The target is a Tim44-like domain-containing protein from Mycosphaerellaceae.

Target sequence: MAGKPRQKPQQSISIQQKQAMKKMQASGELLDHVGLLEGTFVPPTGERLPPLFSDPRARWKVVRYQFKSWLGIFQSRLTAYWFVKPRLKLEVGKTPRIAKELYEEMYAAFANGNMAAMSGKVAPGLMRSLNDRIAQRTPNTHLQWKLHKYIGSPECVSYKFAMPEVKGPNTTRTGLMQAVVRIKSQQSLLQVRRQKMRDPATNQQVVAEVPIDRNGKEIQNFDREVEEKKNMKTMVEYFVIERLLIKGQLGSWRAWGTTQEADLAKLLKAEREKKALMSGESATP

Starting binder sequence: MSLEEYKQLRAKFKEDAKVLKEELEEAKREGDDDYPYIKMLYKDAKMLYRMAEEIIELEEAMQ

Modelled complex:
Amino acid sequence: MAGKPRQKPQQSISIQQKQAMKKMQASGELLDHVGLLEGTFVPPTGERLPPLFSDPRARWKVVRYQFKSWLGIFQSRLTAYWFVKPRLKLEVGKTPRIAKELYEEMYAAFANGNMAAMSGKVAPGLMRSLNDRIAQRTPNTHLQWKLHKYIGSPECVSYKFAMPEVKGPNTTRTGLMQAVVRIKSQQSLLQVRRQKMRDPATNQQVVAEVPIDRNGKEIQNFDREVEEKKNMKTMVEYFVIERLLIKGQLGSWRAWGTTQEADLAKLLKAEREKKALMSGESATP
Amino acid sequence: MSLEEYKQLRAKFKEDAKVLKEELEEAKREGDDDYPYIKMLYKDAKMLYRMAEEIIELEEAMQ
């Protein structure tokens, strides 16, 4: 092919993220400090969009911001597809299922108070956070988490691949794949207290689970269906899963954490403040 | 971003979409596991092309 080569897209990753990925490449170890890849944009839906009819200039400015954000994501994906040889299996279409499975396992383990089964399936920072929250529970109090249904299908709303160096042999490649999957579900959460009780039939101590309210008081006339309905919540969560490429080897998917829809008012405010700062003083470290 | 930069991006997206369409059709014939990813890239390039066109038209109308 004698014409122009495929144009390399610009890729935006932070200096700190490049340094973290280079440490992973040098050590061969999984690090928890890369964070959410720079430029990850979860498009706002419905209620978070500025109304077009009341402020068309603000809406137009949002459209330009959305364009810049999608451009960055597209350039990231295009780099992973065109400039990494042989092509990596990115599994984009599998991410909704993978995220759903990790989501279910993680919250079931968290509710039960034992994250041991999630070893290697949860990023170290998230694992520490969940274990800290388990440690803060009132003694003998446990959670019964029930996922009643998913509303619609989980959807991958963002997928980024970042690689600090695209040159060199495959055995030195280090990179990060992150997917944001929107999960909408109906869930309920009940509190129980595990307490020792004497079984009057056998005169032996048994452990029973006693349902309790938010104040720690035993629920009288407990009806599971009634209590689940009272505690039913519709949840929309943006679950982040990631997969590492270390020395040319793809690791397994793991839960990184959650994120939220972009808050465009806050992003526009931050852009105005950045402009004001650059006109008066540099903000470099 | 300047109007000229949007025009350059529009031309880039048109070329990217053309190349990606050819690769998408090859992936379909060969049963490539990356077919859904290539399809997403192709759709993204087309969407960015249309957004760039709208931005260019509005900017030119405001001049």

Nothing here has been measured: the structures and all effects on binding are computed predictions.

## Variant 1: E23L

E23L is predicted to be neutral for binding. Glu23, in the binder's first helix, forms a salt bridge with target Arg6 and hydrogen bonds to Tyr81 and Trp82. Leucine can do neither and only grazes target Gly3 and Trp82. New contacts elsewhere, including a salt bridge from binder Glu54 to target Arg59, may offset the loss. The starting sequence remains the working design.

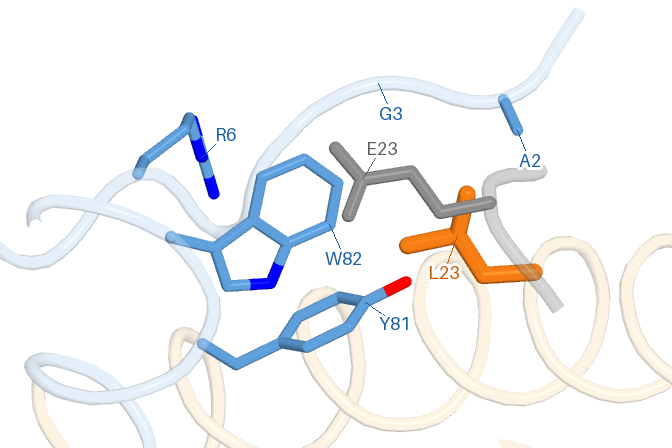
E23L near target Arg6, Tyr81 and Trp82, with the old side chain in gray, the new one in orange and target residues in blue. The close-ups each come from a single predicted structure, whose polar contacts are dashed; the text goes by what most predictions agree on, which may be fewer bonds.

## Variant 2: D33Q + M51Y

Introducing D33Q + M51Y leaves the predicted affinity essentially unchanged. Binder loop position 33 has no lasting target contact as either residue. In the second helix, Tyr51 lies against target Phe67 and Trp70 just as methionine does, so the ring finds no new partner. Neither mutation is kept.

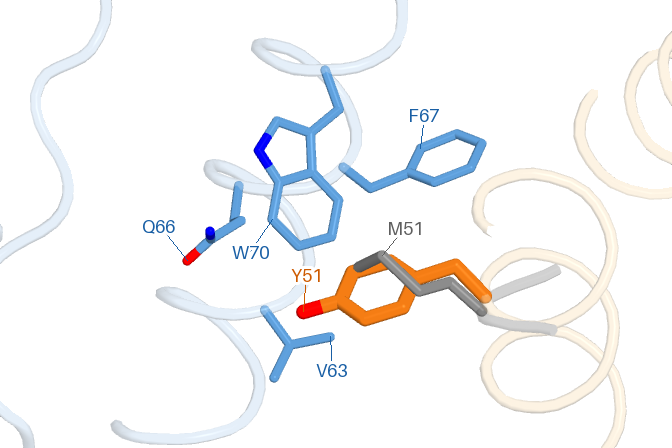
M51Y beside target Gln66, Phe67 and Trp70.

## Variant 3: D32E + L41Q

D32E + L41Q loosens the binder's modelled hold on the target. Binder Leu41, in the second helix, sits among target Phe74, Arg77, Leu78 and Tyr81. Glutamine hydrogen bonds to Arg77 and the Phe74 backbone but gives up most of that nonpolar contact. In the loop, Glu32 loses the faint contact that aspartate has with target Arg87. A polar amide in a hydrophobic site is the likelier cause, though the mutations are not tested separately. Both are dropped.

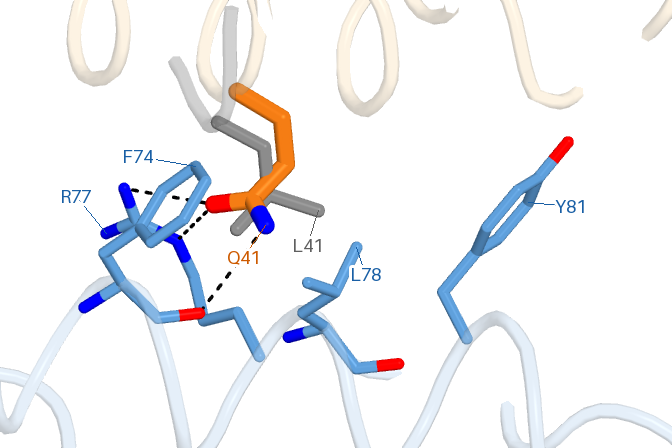
L41Q among target Phe74, Arg77, Leu78 and Tyr81.

## Variant 4: M47L

The computed effect of M47L on binding is neutral. Either side chain rests on target Trp70 from the binder's second helix, suggesting that one medium-sized hydrophobic residue covers the indole about as well as another. Met47 stays.

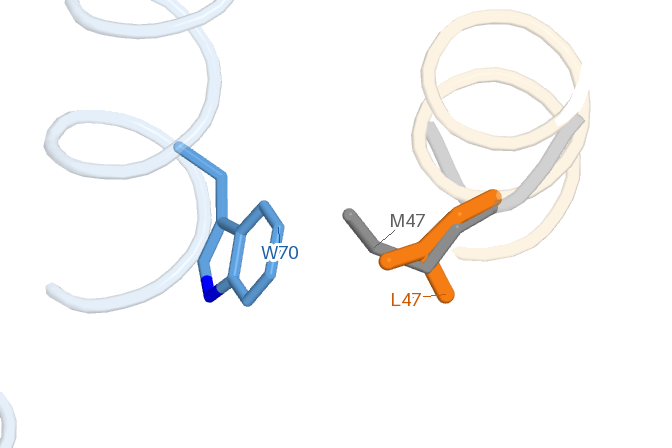
M47L against target Trp70.

## Variant 5: M51A

With M51A, the expected affinity is about the same. Even alanine's methyl group reaches target Phe67 and Trp70. As tyrosine also makes little difference here, side-chain size seems to matter little at binder position 51. The working design keeps methionine.

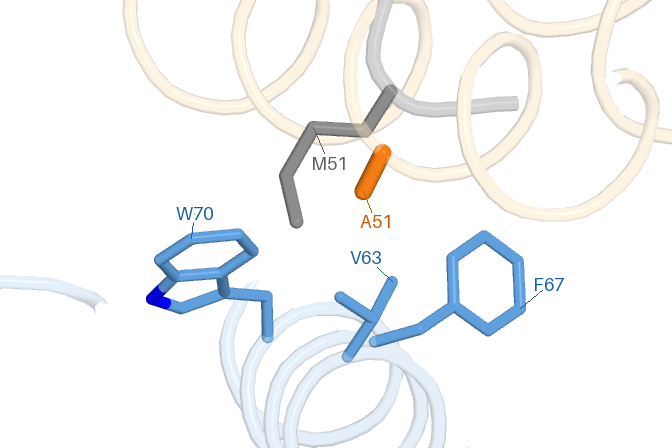
M51A beside target Val63, Phe67 and Trp70.

## Variant 6: I55V

I55V gives the binder a tighter predicted hold than the working design has. Ile55, late in the second helix, touches target Phe67, whereas valine meets Val63 and Arg64. Binder Glu54 gains contact with target Val63 and a salt bridge to Arg59, and binder Tyr6 hydrogen bonds to target Arg64. The benefit may come from this end of the binder settling differently against the target helix. I55V enters the working design.

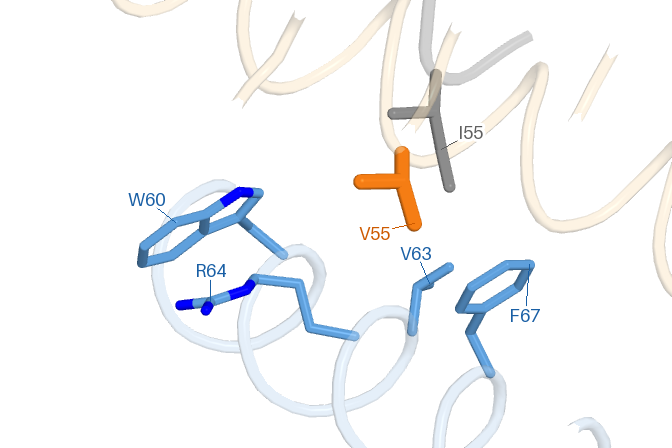
I55V near target Val63, Arg64 and Phe67.

## Variant 7: L9Y + L20F

L9Y + L20F is predicted to favor binding. Both sites lie in the binder's first helix. Tyr9 keeps leucine's contact with target Phe67 and extends to Leu71, while Phe20 retains target Phe74 but loses Trp82. Binder Val19 and Glu23 also lose contacts with target Trp82, and binder Tyr37 gains a hydrogen bond to the target's Tyr81 backbone. Broader coverage of the hydrophobic helix face is a plausible reason, but neither mutation can be credited alone. Both are carried forward.

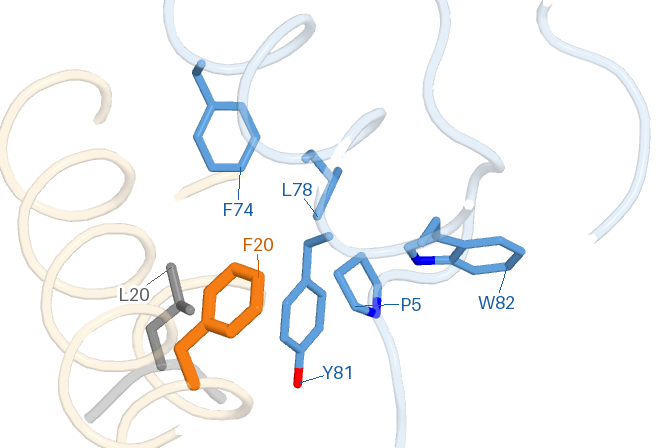
L20F near target Phe74, Leu78, Tyr81 and Trp82.

## Variant 8: E23L

Introducing E23L into the current working design lowers its predicted affinity. Binder Glu23 now only brushes target Lys4 and Tyr81, and leucine makes no lasting contact. Far from the mutation, binder Tyr6 loses its packing against target Arg64. These small changes do not explain the decline well, and the earlier neutral result shows that the effect depends on the background. Glu23 stays.

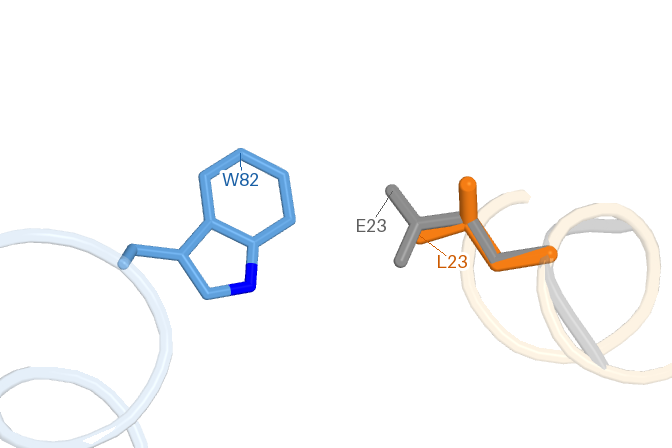
E23L near target Trp82, with the old binder superimposed on the new pose.

## Variant 9: Y37F

Y37F leaves the modelled hold looser. Tyr37, early in the binder's second helix, contacts target Tyr81 and Leu90 and hydrogen bonds to the backbone of Arg77 and Tyr81. Phenylalanine lacks the hydroxyl and loses those bonds, although its ring also reaches target Arg77, Val92 and Tyr159. In this pose, the added nonpolar contact apparently fails to replace the polar anchoring. Tyr37 is retained.

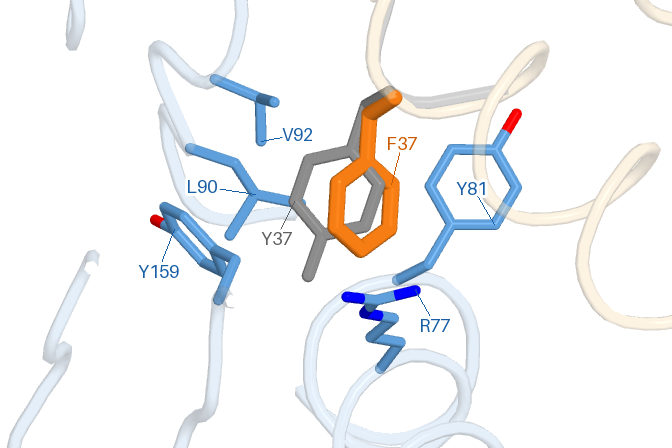
Y37F among target Arg77, Tyr81, Leu90, Val92 and Tyr159, with the old binder superimposed on the new pose.

## Variant 10: L41F

The computed effect of L41F is favorable for binding. Binder Phe41 keeps leucine's contacts with target Phe74, Arg77, Leu78 and Tyr81, and adds Pro5 in the target's N-terminal loop. That loop makes further contacts: target Lys4 forms salt bridges with binder Asp32 and Asp34, and target Gly3 meets binder Glu23. Although binder Phe20 loses target Phe74, the larger ring at 41 probably fills the site better and may help seat the loop. L41F joins the working design.

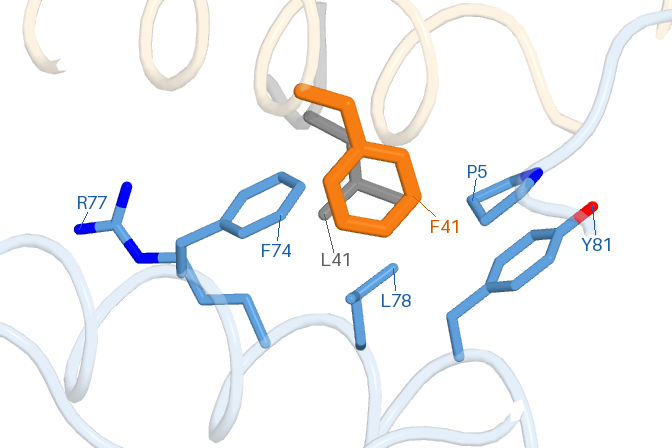
L41F among target Pro5, Phe74, Arg77, Leu78 and Tyr81.

## Variant 11: Y37F + M51A

Y37F + M51A decreases the expected affinity. Binder Tyr37 now lies against target Tyr81, Arg87, Leu88 and Leu90 and hydrogen bonds to the Leu88 backbone. Phenylalanine loses both the bond and the packing with Leu88. Binder Ala51 keeps target Phe67 and Trp70 but falls short of Gln66. The earlier single mutations point toward position 37 as the cause, though they come from different backgrounds. Neither change is adopted.

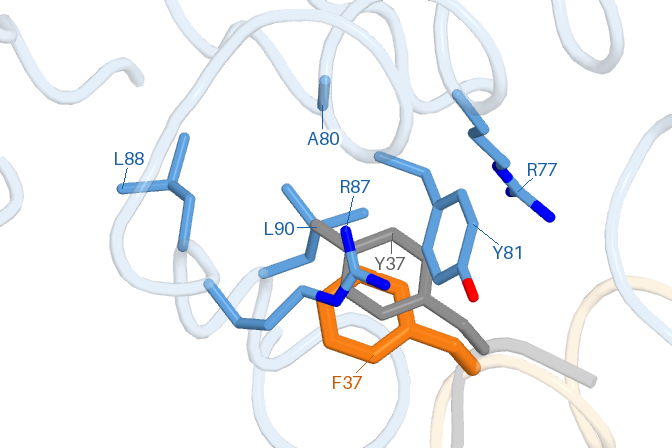
Y37F beside target Tyr81, Arg87, Leu88 and Leu90.

## Variant 12: F13I

F13I is predicted to loosen the binder's grip. From the first helix, Phe13 spans target Phe67, Leu71 and Phe74, while isoleucine makes only glancing contact with Gln7 and Phe74. The salt bridges to target Lys4 also disappear. A shorter, branched side chain seems unable to cover this broad hydrophobic patch, and Phe13 stays.

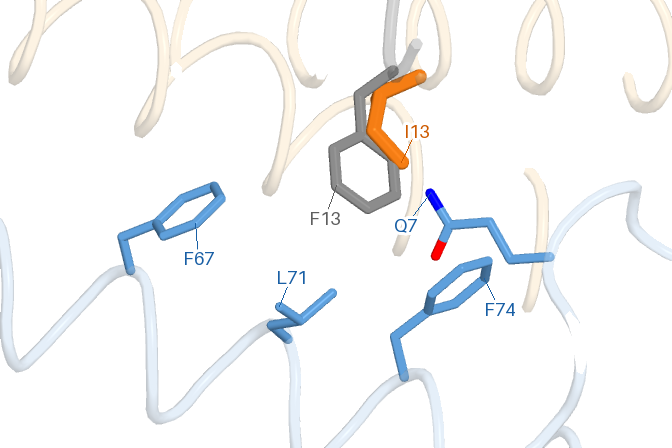
F13I near target Gln7, Phe67, Leu71 and Phe74.

## Variant 13: Y37R

Y37R is strongly unfavorable for predicted binding. Binder Arg37 preserves the hydrogen bond to the target's Leu88 backbone, but loses packing with Leu88 and Leu90 and puts a positive charge near target Arg87. The salt bridges from binder Asp32 and Asp34 to target Lys4 are lost too. Charge repulsion and the missing ring probably both contribute, and the hydrogen bond alone does not rescue the variant. It is discarded.

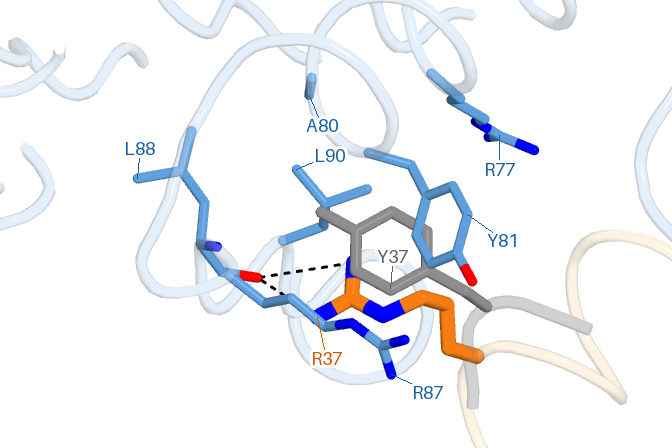
Y37R beside target Tyr81, Arg87, Leu88 and Leu90.

## Variant 14: Y37F + E54N

Introducing Y37F + E54N leaves the computed affinity about where it was. Binder Phe37 loses the backbone hydrogen bond but this time keeps all of tyrosine's packing, including target Leu88. Binder Asn54 gives up the salt bridge to target Arg59 and only grazes Val63, which binder Leu58 now contacts. The contacts do not clearly explain why Y37F is tolerated here, but neither the hydroxyl nor the salt bridge appears indispensable. The working design is unchanged.

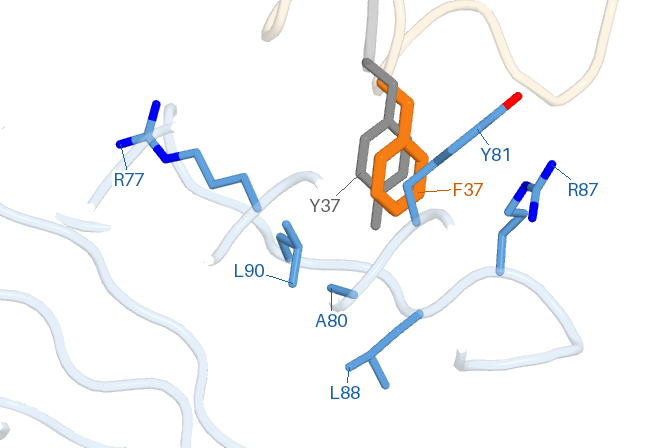
Y37F near target Tyr81, Arg87, Leu88 and Leu90.

## Variant 15: E23D

E23D leaves the modelled hold much as it was. Binder Glu23 now touches target Gly3 and hydrogen bonds to the Lys4 backbone. Aspartate preserves both interactions and adds a bond to the Gly3 backbone, so the shorter acid appears to serve equally well. Glu23 is kept.

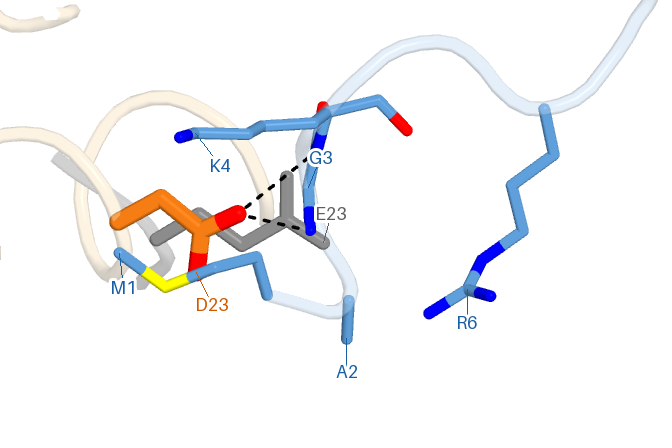
E23D beside target Gly3 and Lys4.

## Variant 16: D34S + E59N

D34S + E59N is predicted to be neutral for binding. At the start of the binder's second helix, Ser34 still touches target Tyr81 but loses aspartate's hydrogen bond to it and the salt bridges to Lys4 and Arg87. At the far end, Asn59 loses glutamate's hydrogen bond to target Trp60 and most of its contact. Binder Asp33 takes over pairing with target Arg87, suggesting that these peripheral polar contacts are partly replaceable. Neither mutation is carried forward.

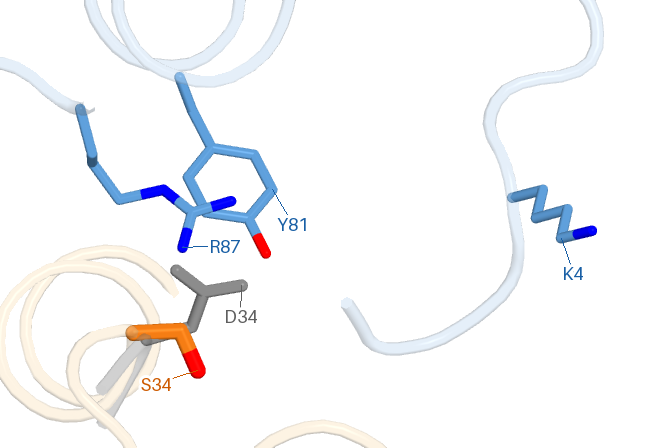
D34S near target Lys4, Tyr81 and Arg87.

## Variant 17: V55L

With V55L, the expected affinity is essentially unchanged. Binder Leu55 keeps target Val63 and Arg64 and adds Phe67, while binder Phe13 loses its contact with that ring. Valine's earlier advantage over isoleucine is therefore unlikely to be a simple matter of size. Val55 stays.

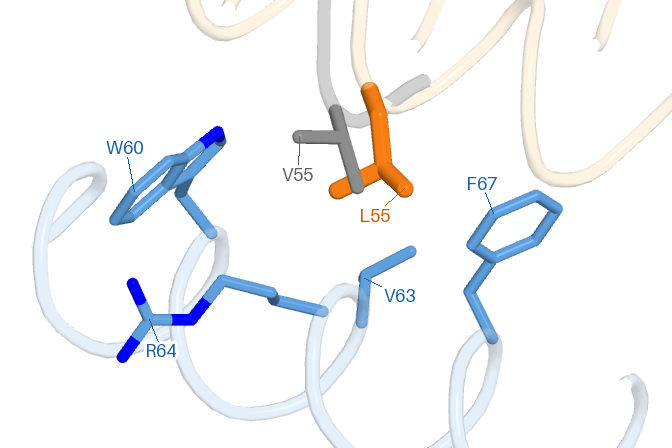
V55L near target Val63, Arg64 and Phe67.

## The final design

The best design overall carries L9Y + L20F + L41F + I55V. It is predicted to bind far better than the starting design, and its interface is modelled with confidence.

Final binder sequence: MSLEEYKQYRAKFKEDAKVFKEELEEAKREGDDDYPYIKMFYKDAKMLYRMAEEVIELEEAMQ

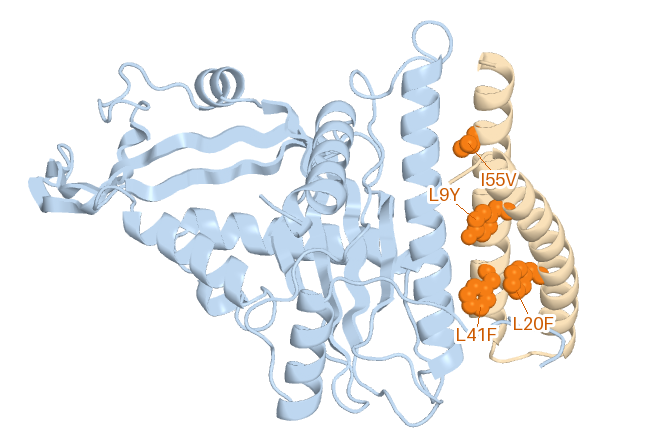
The final complex, with the target in pale blue, the binder in pale orange and the side chains that differ from the start as orange spheres.

## What this target wants

The predictions favor broad hydrophobic coverage of the target helix face running from Phe67 through Trp70, Leu71 and Phe74 to Leu78 and Tyr81. On the binder, phenylalanine does better than isoleucine at 13 and better than leucine at 41. Leu48 lies in the middle of this face but is untested. Tyr9 and Phe20 help as a pair, though Phe20 has no steady target contact in the final model. Binder position 37 favors an aromatic ring against target Tyr81, Arg87, Leu88 and Leu90, with tyrosine, which can also bond to the backbone, more dependable than phenylalanine. At binder position 55, valine or leucine suits target Val63 and Arg64.

There is more freedom at binder positions 47, which accepts methionine or leucine, and 51, which tolerates side chains from alanine to tyrosine. Either acid serves at 23. The binder's acids at 34, 54 and 59 make polar contacts at the edges of the interface, yet each is replaced in a paired variant without a predicted penalty.

Above all, the predictions argue against arginine at binder position 37, next to target Arg87. They also disfavor removing the ring at 13, placing leucine at 23 in the improved background and, less certainly, putting a polar side chain at 41.